Designing a minibinder against Cse2/CasB

The site addressed here is rich in arginine, whose side chain combines a positive charge with a flat face and a hydrocarbon stem, and it also includes a loop with exposed backbone groups and a tyrosine. A binder has to suit this mixed surface well enough to displace the water around it. The target is the type I-E CRISPR-associated protein Cse2/CasB from Chloroflexota, and the binder is a 72-residue miniprotein. All structures and effects on binding described here are computed predictions rather than measurements.

Target sequence: MTTRENVAEHDPPTEQGEARSWDAIAVSFAGRIAQLAQHRRGDLAELRRMDPEAPNAAVFWRLLAEEDLLCHGSAVERKWALVLHGIALMTPTNVGDGDARTAHNGYMPVGRALFLGREVQPASGFYSETRLNRLLTAREEMLRTLLARMFRMLAAGSVSFNWREMARFIFNDGYDEVAAEEARRRIARAYYQAERHNASASIDQDN

Starting binder: MSSKPSEAAEAIYEAMMAALKAIRDSDLSSAEKRQKINELFSQNWDVIDEYYEEFIDYYYELSELAQEIADQ

Here is the predicted structure of the unmutated complex.
């Protein structure tokens, strides 16, 4: 008996996720934080300097309240704080007139962004292989610490990536270990795919 | 041997590639093109995620074109 087909046809999701997932909400927040960067720079700054392990910015609580996300407990709140903190760090503030940009880049997998940074053909990975290995072995609080550092490094490089992928990784770590390991695998595969492609392009360019 | 998800992945890839080319060839501004590209990937993400193992090379190709358009 295939329970997936039965759930899709007939049952409202009783234990399954909602049609609008938290990673889709994270992308909505990327749009709203881009509006903060244009119109409420103090709120952006509060998100950028808040400690995601002990969040205390009024704008953080307001954003969660607007999406009805206040009822899930402190572990979920720390994960949302890390997401909003990362988005705020990676949201540019010095863009041209009418050229607002968000931290979210749906066409850029996380792992590819970590390899390329902003370069077309970097000499080596922007996020080093040593850093990547540490990130992919870290769990829970250590992972959140390393991610916060990663977001600052990426912000300094003006890098964006697919925040649906990143948010899903953050929320599943320590919760759904099968999904979290799949997210790690996707990051690794995209990183090394970009490395192989870059190496082939460099050889062709030098010849 | 190939599962039905492989055929579904190819169909989505072809539709997304066609949509990207239409955005590339449009007279929209750079900012408007970037917005349309993000909407396209948002609209298709659940399918990309469901078929990810079969879509990873397609995603790379779509990403390359999207980046070229965004960097105009």
């Amino acid at each position: 008996m295939t329970t997936r087909e039965n759930v899709a046809e007939h049952d409202p999701p009783t234990e399954q996720g909602e049609a609008r997932s938290w990673d889709a909400i994270a992308v909505s927040f990327a749009g709203r934080i881009a509006q903060l960067a244009q119109h409420r720079r103090g709120d952006l700054a509060e998100l950028r300097r808040m400690d995601p392990e002990a969040p205390n910015a009024a704008v953080f609580w307001r954003l969660l309240a607007e999406e009805d996300l206040l009822c899930h407990g402190s572990a979920v709140e720390r994960k949302w704080a890390l997401v909003l903190h990362g988005i705020a760090l990676m949201t540019p503030t010095n863009v041209g007139d009418g050229d607002a940009r968000t931290a979210h880049n749906g066409y850029m997998p996380v792992g590819r962004a970590l390899f390329l940074g902003r370069e077309v053909q970097p000499a080596s990975g922007f996020y080093s292989e040593t850093r990547l290995n540490r990130l992919l072995t870290a769990r829970e609080e250590m992972l959140r610490t390393l991610l916060a550092r990663m977001f600052r490094m990426l912000a300094a490089g003006s890098v964006s990536f697919n925040w649906r992928e990143m948010a899903r990784f953050i929320f599943n770590d320590g919760y759904d270990e099968v999904a979290a390991e799949e997210a790690r695998r996707r990051i690794a595969r995209a990183y090394y795919q970009a490395e192989r492609h870059n190496a082939s392009a460099s050889i062709d360019q030098d010849n | 041997m190939s599962s039905k998800p492989s055929e579904a992945a190819e169909a989505i890839y072809e539709a997304m590639m066609a949509a990207l080319k239409a955005i590339r060839d449009s007279d929209l501004s750079s900012a408007e093109k970037r917005q349309k590209i993000n909407e396209l990937f948002s609209q298709n993400w659940d399918v990309i995620d469901e078929y990810y193992e079969e879509f990873i090379d397609y995603y790379y190709e779509l990403s390359e074109l999207a980046q070229e358009i965004a960097d105009q």

The starting design, which is the first lead, meets the target with its second helix. Each round mutates the current lead, meaning the best binder so far, and is judged against it.

Round 1 makes S63E. Binder Ser63 rests against target Tyr107 and hydrogen-bonds to its backbone. With this mutation, the binder is predicted to bind far less strongly. No reliable pose emerges, so the cause is uncertain, but a long, charged side chain may not fit so close to the loop.

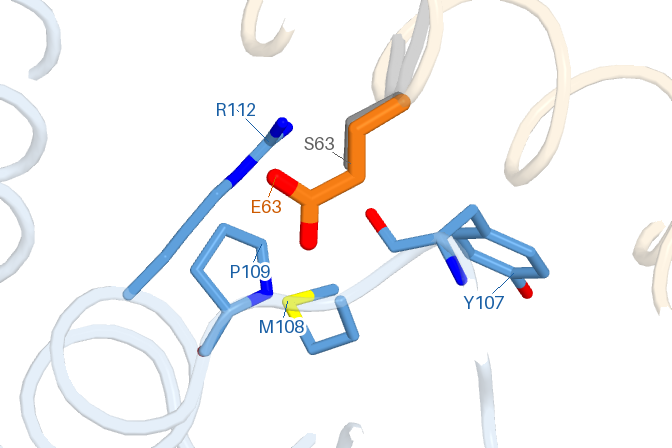
S63E laid onto the earlier pose, with the old side chain gray, the new one orange, and target Tyr107, Met108, Pro109 and Arg112 blue. These views use one predicted model apiece and draw its polar contacts as dashes; the text goes by what most predictions agree on, which may be fewer bonds.

Round 2 makes D49N. Binder Asp49 forms salt bridges with target Arg168 and Arg186, and its backbone hydrogen-bonds to the latter. The variant shows poorer predicted binding. Asparagine still hydrogen-bonds to target Arg186, but both salt bridges are gone, which suggests that the charge itself matters.

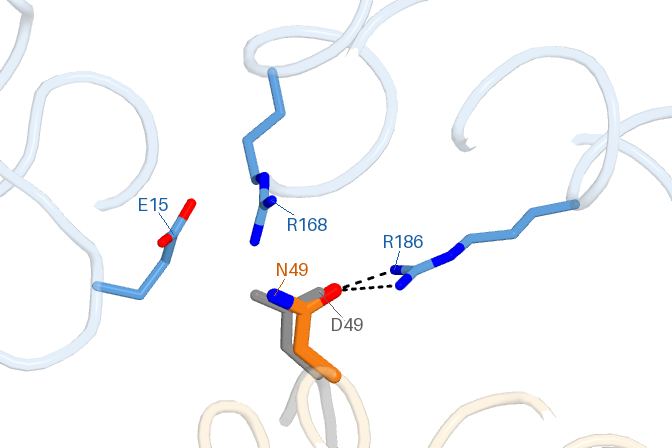
D49N with target Glu15, Arg168 and Arg186.

Round 3 pairs F41Y with S63N. Binder Phe41 lies against target Gly106 and Tyr107, while binder Ser63 bonds to that tyrosine's backbone. The computed consequence is that binding worsens sharply. Both new residues keep the old contacts, but binder Tyr59 leaves target Tyr107 and binder Asp57 loses its hydrogen bond to target Gln193. Extra bulk at either position may disturb how the helix sits.

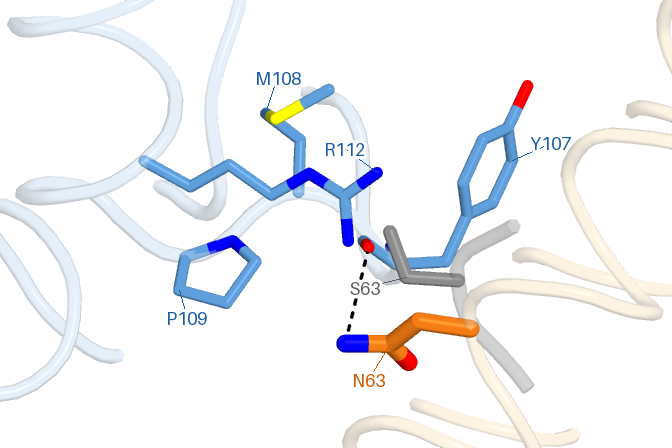
S63N with target Tyr107, Met108, Pro109 and Arg112.

Round 4 combines I37F and Y52M. Binder Ile37 touches target Tyr107, and binder Tyr52 leans on target Arg186. Carrying both mutations, the modelled complex appears much less stable than with the current lead. The replacements keep the same partners, while target Arg164 trades a salt bridge with binder Asp46 for a hydrogen bond with binder Ser42. That aspartate also nears the like-charged target Asp23. These shifts may contribute, but neither mutation can be singled out.

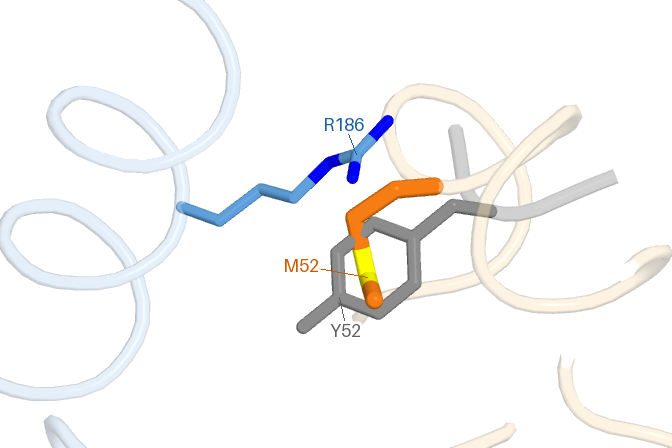
Y52M with target Arg186.

Round 5 introduces I37K and I56T, replacing binder isoleucines that touch target Tyr107 and Arg189, respectively. This variant is expected to bind far less avidly than the current lead. The pose changes: binder Lys37 bonds to the backbone of target Ala156, and binder Thr56 meets target Arg49 and Arg152. Making these hydrophobic positions polar probably removes support for the original arrangement.

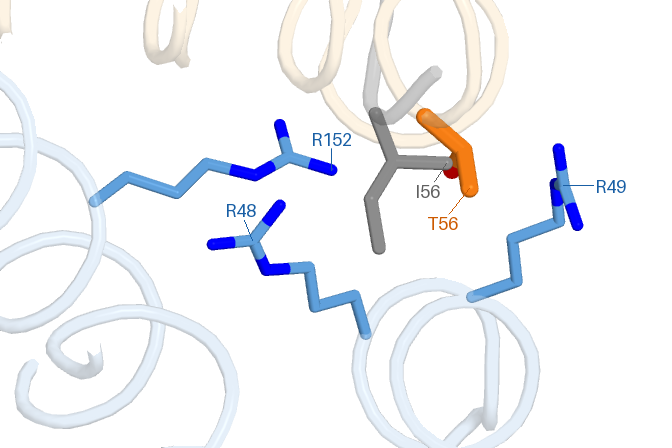
I56T, with the old binder laid onto the new pose, beside target Arg48, Arg49 and Arg152.

Round 6 makes Y59I and E64L. Binder Tyr59 sits against target Tyr107 and Pro109 and hydrogen-bonds to target Asn162 and the Gly106 backbone; binder Glu64 only grazes target Arg112. If the binder takes these mutations, it is predicted to bind less strongly. Its Ile59 retains only the proline contact, and its Leu64 finds no lasting partner. The loss of the tyrosine's packing and hydrogen bonds is a plausible cause, though not an isolated one.

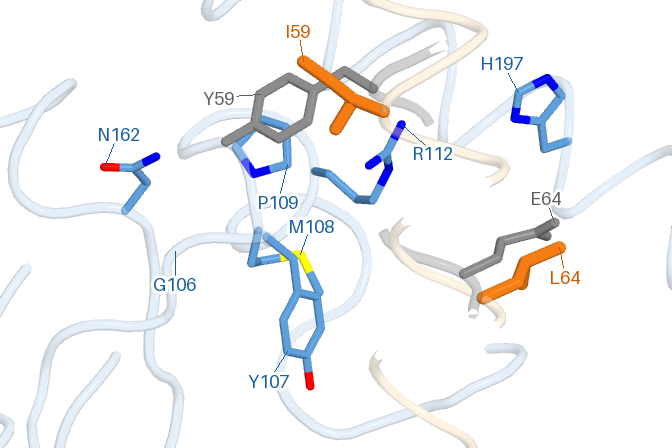
Y59I and E64L with target Gly106, Tyr107, Pro109, Arg112 and Asn162.

Round 7 joins W45R and Y59F. Binder Trp45 lies along target Arg164, and binder Tyr59 links the target loop to target Asn162. The variant shows much poorer predicted binding, and it cannot be placed with confidence. An arginine may be repelled by this positive surface, and phenylalanine lacks the hydrogen-bonding hydroxyl, so either change could be responsible.

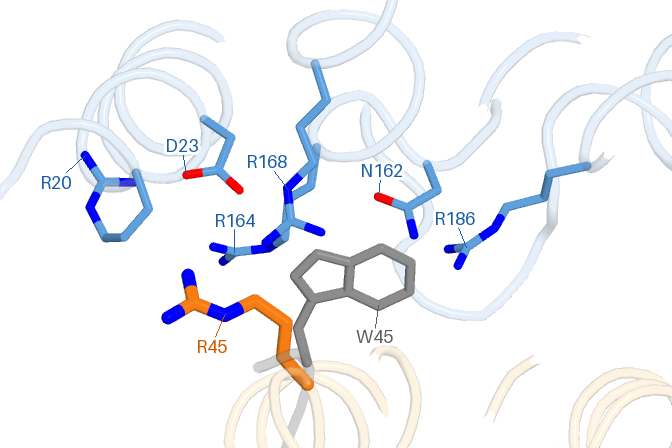
W45R with target Asn162, Arg164, Arg168 and Arg186.

Round 8 makes R34Q. Binder Arg34 forms a salt bridge with target Asp99 and rests on target Arg101 despite their shared charge. The predicted result is that binding worsens greatly. Glutamine loses both partners and merely brushes target Tyr107. The arginine's salt bridge and packing apparently outweigh the nearby repulsion.

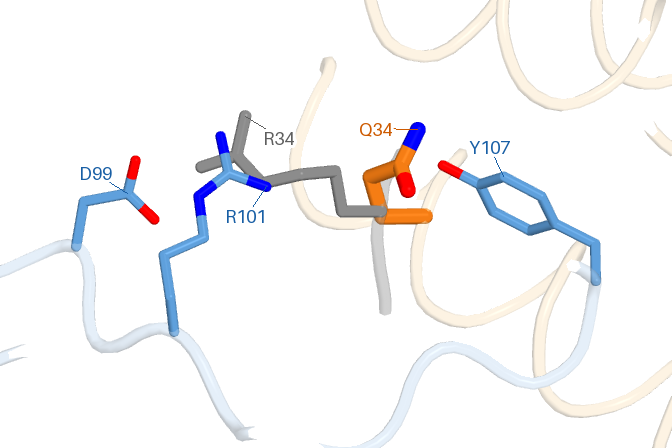
R34Q with target Asp99, Arg101 and Tyr107.

Round 9, still working from the starting design, pairs Y60F with E64D. Binder Tyr60 nestles among target Arg112, Gln193, Ala194 and His197, while binder Glu64 hardly meets that arginine. With these mutations, the modelled complex appears more stable, and the variant becomes the current lead. Binder Phe60 keeps the ring's contacts and adds target Ala190; binder Asp64 gains a salt bridge to target Arg112 and a hydrogen bond to target His197. A less polar ring may suit the alanines, and a shorter acid may place its charge better, but their contributions cannot be separated.

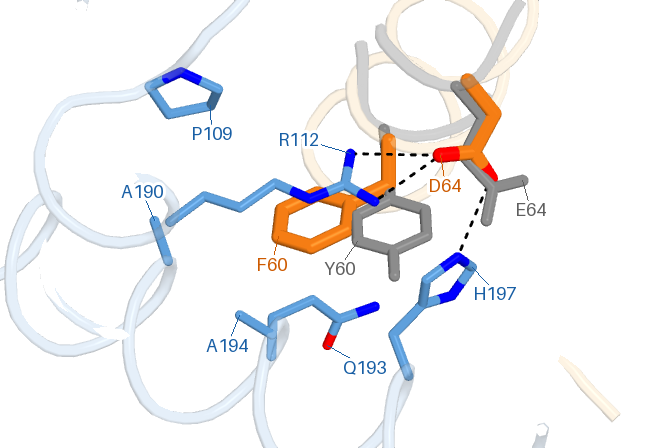
Y60F and E64D with target Arg112, Ala190, Gln193, Ala194 and His197.

Round 10 makes S42I. In the current lead, binder Ser42 hydrogen-bonds to target Arg164 through both backbone and side chain. The variant is expected to bind much less avidly. Isoleucine only skims target Val27, His104 and Arg164, so it seems to give up the hydrogen bonds without useful packing in return.

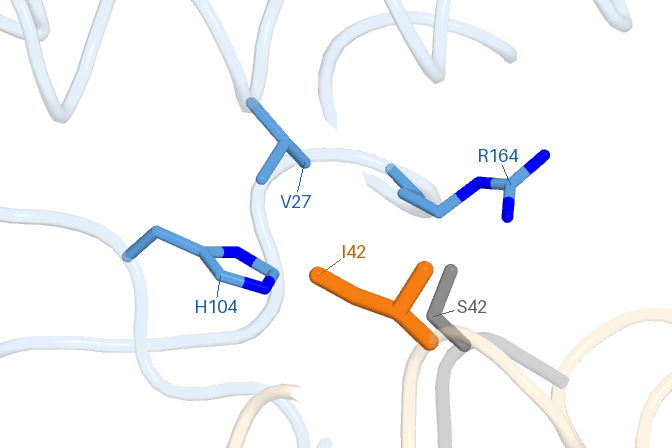
S42I with target Val27, His104 and Arg164.

Round 11 combines Y52E and A70I. Binder Tyr52 rests on target Arg186, and binder Ala70 is just within reach of target Tyr107. Mutated this way, the binder is predicted to bind far less strongly. Its Glu52 touches the arginine without forming a salt bridge, its Ile70 settles against the tyrosine, and its Ser63 loses a hydrogen bond to target Arg112. Losing the aromatic face may matter, but the contacts do not fully explain so large a drop.

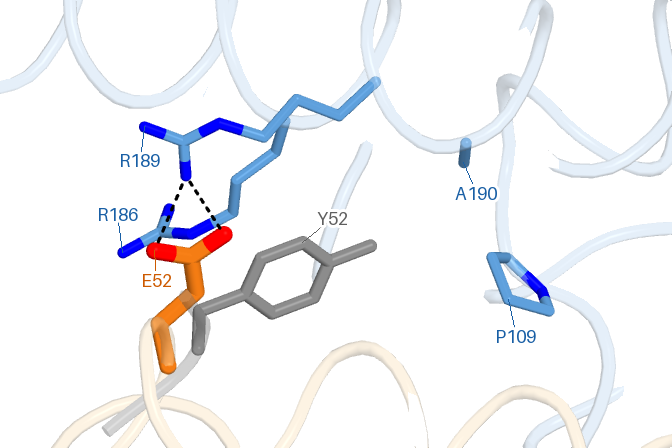
Y52E with target Pro109, Arg186, Arg189 and Ala190.

Round 12 makes D49N together with Y59R. Binder Asp49 pairs with target Arg168 and Arg186, and binder Tyr59 engages target Gly106, Tyr107, Pro109 and Asn162. The variant shows far poorer computed binding and has no dependable pose. D49N was already unfavorable alone in the starting design, and replacing the tyrosine with a positive residue probably adds to the cost.

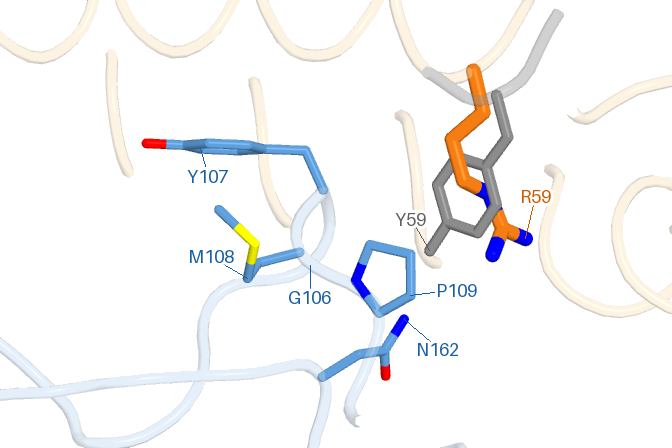
Y59R with target Gly106, Tyr107, Pro109 and Asn162.

Round 13 makes F41A, removing the binder ring that covers target Gly106 and Tyr107. The consequence, as predicted, is that binding worsens. Alanine still touches both residues, but binder Asn38 loses its bond to the target Gly106 backbone, and binder Ile37 exchanges packing against target Tyr107 for a backbone hydrogen bond. Binder Leu62 now reaches that tyrosine, apparently without making up for the missing ring.

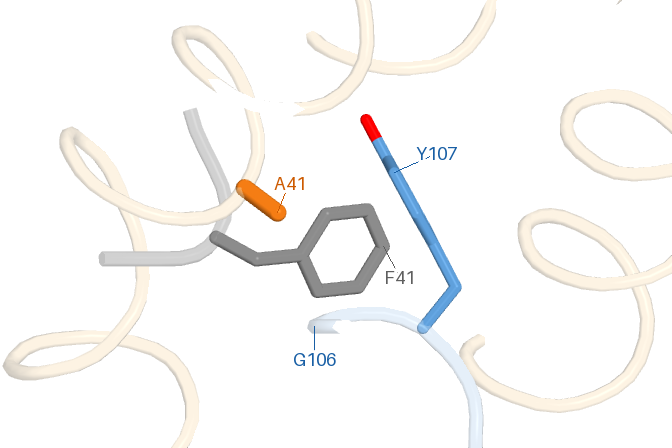
F41A with target Gly106 and Tyr107.

Round 14 pairs F60M with A70Y. Binder Phe60 is surrounded by target Arg112, Ala190, Gln193, Ala194 and His197, while binder Ala70 grazes target Tyr107. Carrying this pair, the modelled complex appears much less stable. Binder Tyr70 lies against the target tyrosine, but binder Met60 keeps only the arginine contact, and binder Asn38 and Gln67 lose hydrogen bonds to the loop. A flexible chain may fill the ring's space poorly, although the added bulk at position 70 could also contribute.

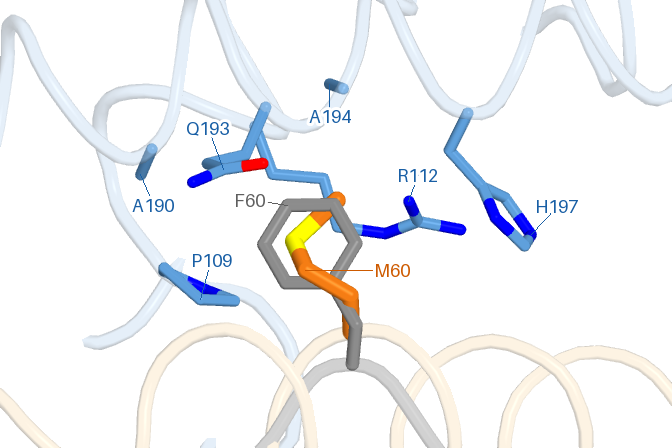
F60M with target Arg112, Ala190, Gln193, Ala194 and His197.

Round 15 makes D49E and F60L. Binder Asp49 bridges target Arg168 and Arg186, and binder Phe60 sits between target Arg112 and the helix bearing Gln193. The variant is expected to bind far less avidly than the current lead. Binder Glu49 preserves both salt bridges, whereas binder Leu60 touches only target Gln193. This points to lost ring packing, without excluding a cost from the longer acid.

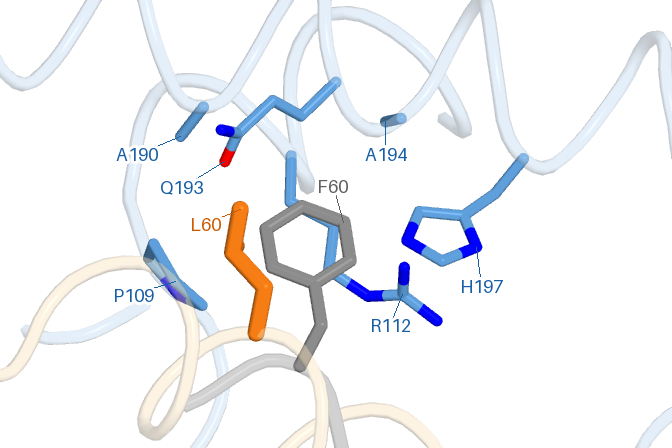
F60L with target Arg112, Ala190, Gln193, Ala194 and His197.

Round 16 makes M1G. Binder Met1 lies in the N-terminal loop and has no persistent contact with the target. With this mutation, the binder is predicted to bind more strongly, so M1G joins Y60F and E64D in the current lead. Glycine has no persistent partner either, and the contacts do not explain the gain.

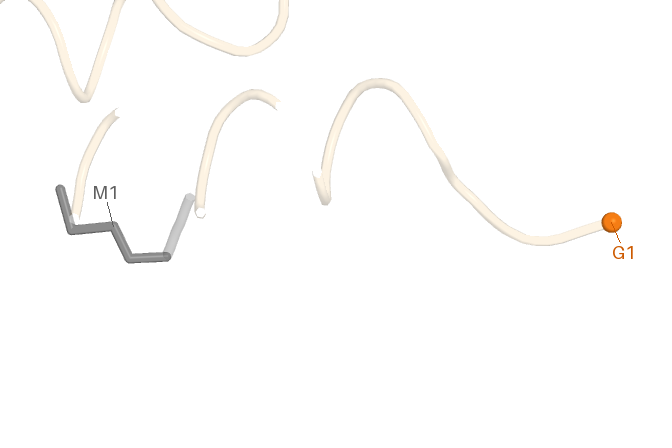
M1G, with the old binder laid onto the new pose and no target residue near enough to draw.

Round 17 combines E53W and Q67M. Binder Glu53 forms a salt bridge with target Arg189 but lies near the like-charged target Glu182; binder Gln67 touches and hydrogen-bonds to target Tyr107. The variant shows better predicted binding and becomes the current lead. Binder Trp53 hydrogen-bonds to target Glu182 and spreads across it and target Arg185, Arg186 and Arg189, the last of which now pairs with binder Asp57. Binder Met67 contacts target Tyr107 and Met108. Relieved repulsion and broader packing probably help, though neither mutation is tested alone.

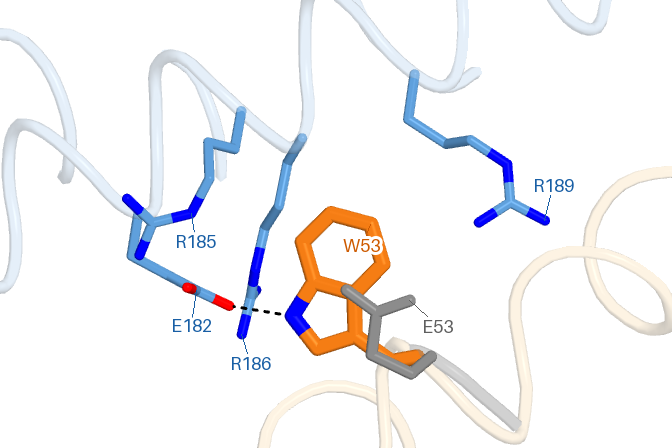
E53W with target Glu182, Arg185, Arg186 and Arg189.

The best design overall carries M1G, E53W, Y60F, E64D and Q67M. It is predicted to bind far better than the starting design, and its interface is modelled with confidence.

Final binder: GSSKPSEAAEAIYEAMMAALKAIRDSDLSSAEKRQKINELFSQNWDVIDEYYWEFIDYYFELSDLAMEIADQ

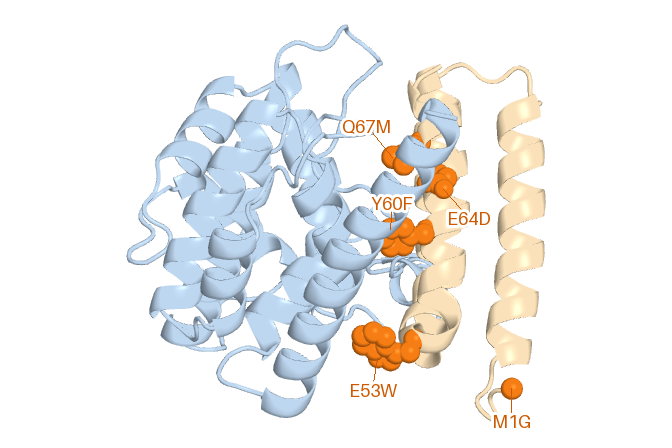
The whole final complex, with the target pale blue, the binder pale orange and the side chains that differ from the start as orange spheres.

The predictions favor a helix that combines aromatic packing with well-placed charges. Against the target loop around Tyr107, they favor binder Ile37 and Phe41 for packing, Tyr59 for both packing and hydrogen bonds, and a small serine at position 63. Binder Asn38 also bonds to this loop's backbone, though it is never varied. Against the target's helices, the best design presents rings at binder Trp45, Tyr52, Trp53 and Phe60, each lying on an arginine, while its Met67 extends the packing on the loop. Many of these preferences rest on paired mutations and remain tentative.

Among the binder's polar positions, the predictions favor aspartate at 49 for target Arg168 and Arg186, arginine at 34 for target Asp99, serine at 42 for target Arg164 and, together with phenylalanine at 60, aspartate at 64 for target Arg112. They argue against neutralizing binder positions 34 or 49, enlarging 63, placing a bulky hydrophobe at 42, or removing the rings at 41, 52, 59 and 60. Added negative charge is no general solution on this positive surface: acids appear useful where they form salt bridges clear of the target's own acids, and aromatic faces appear to serve well along the arginines elsewhere.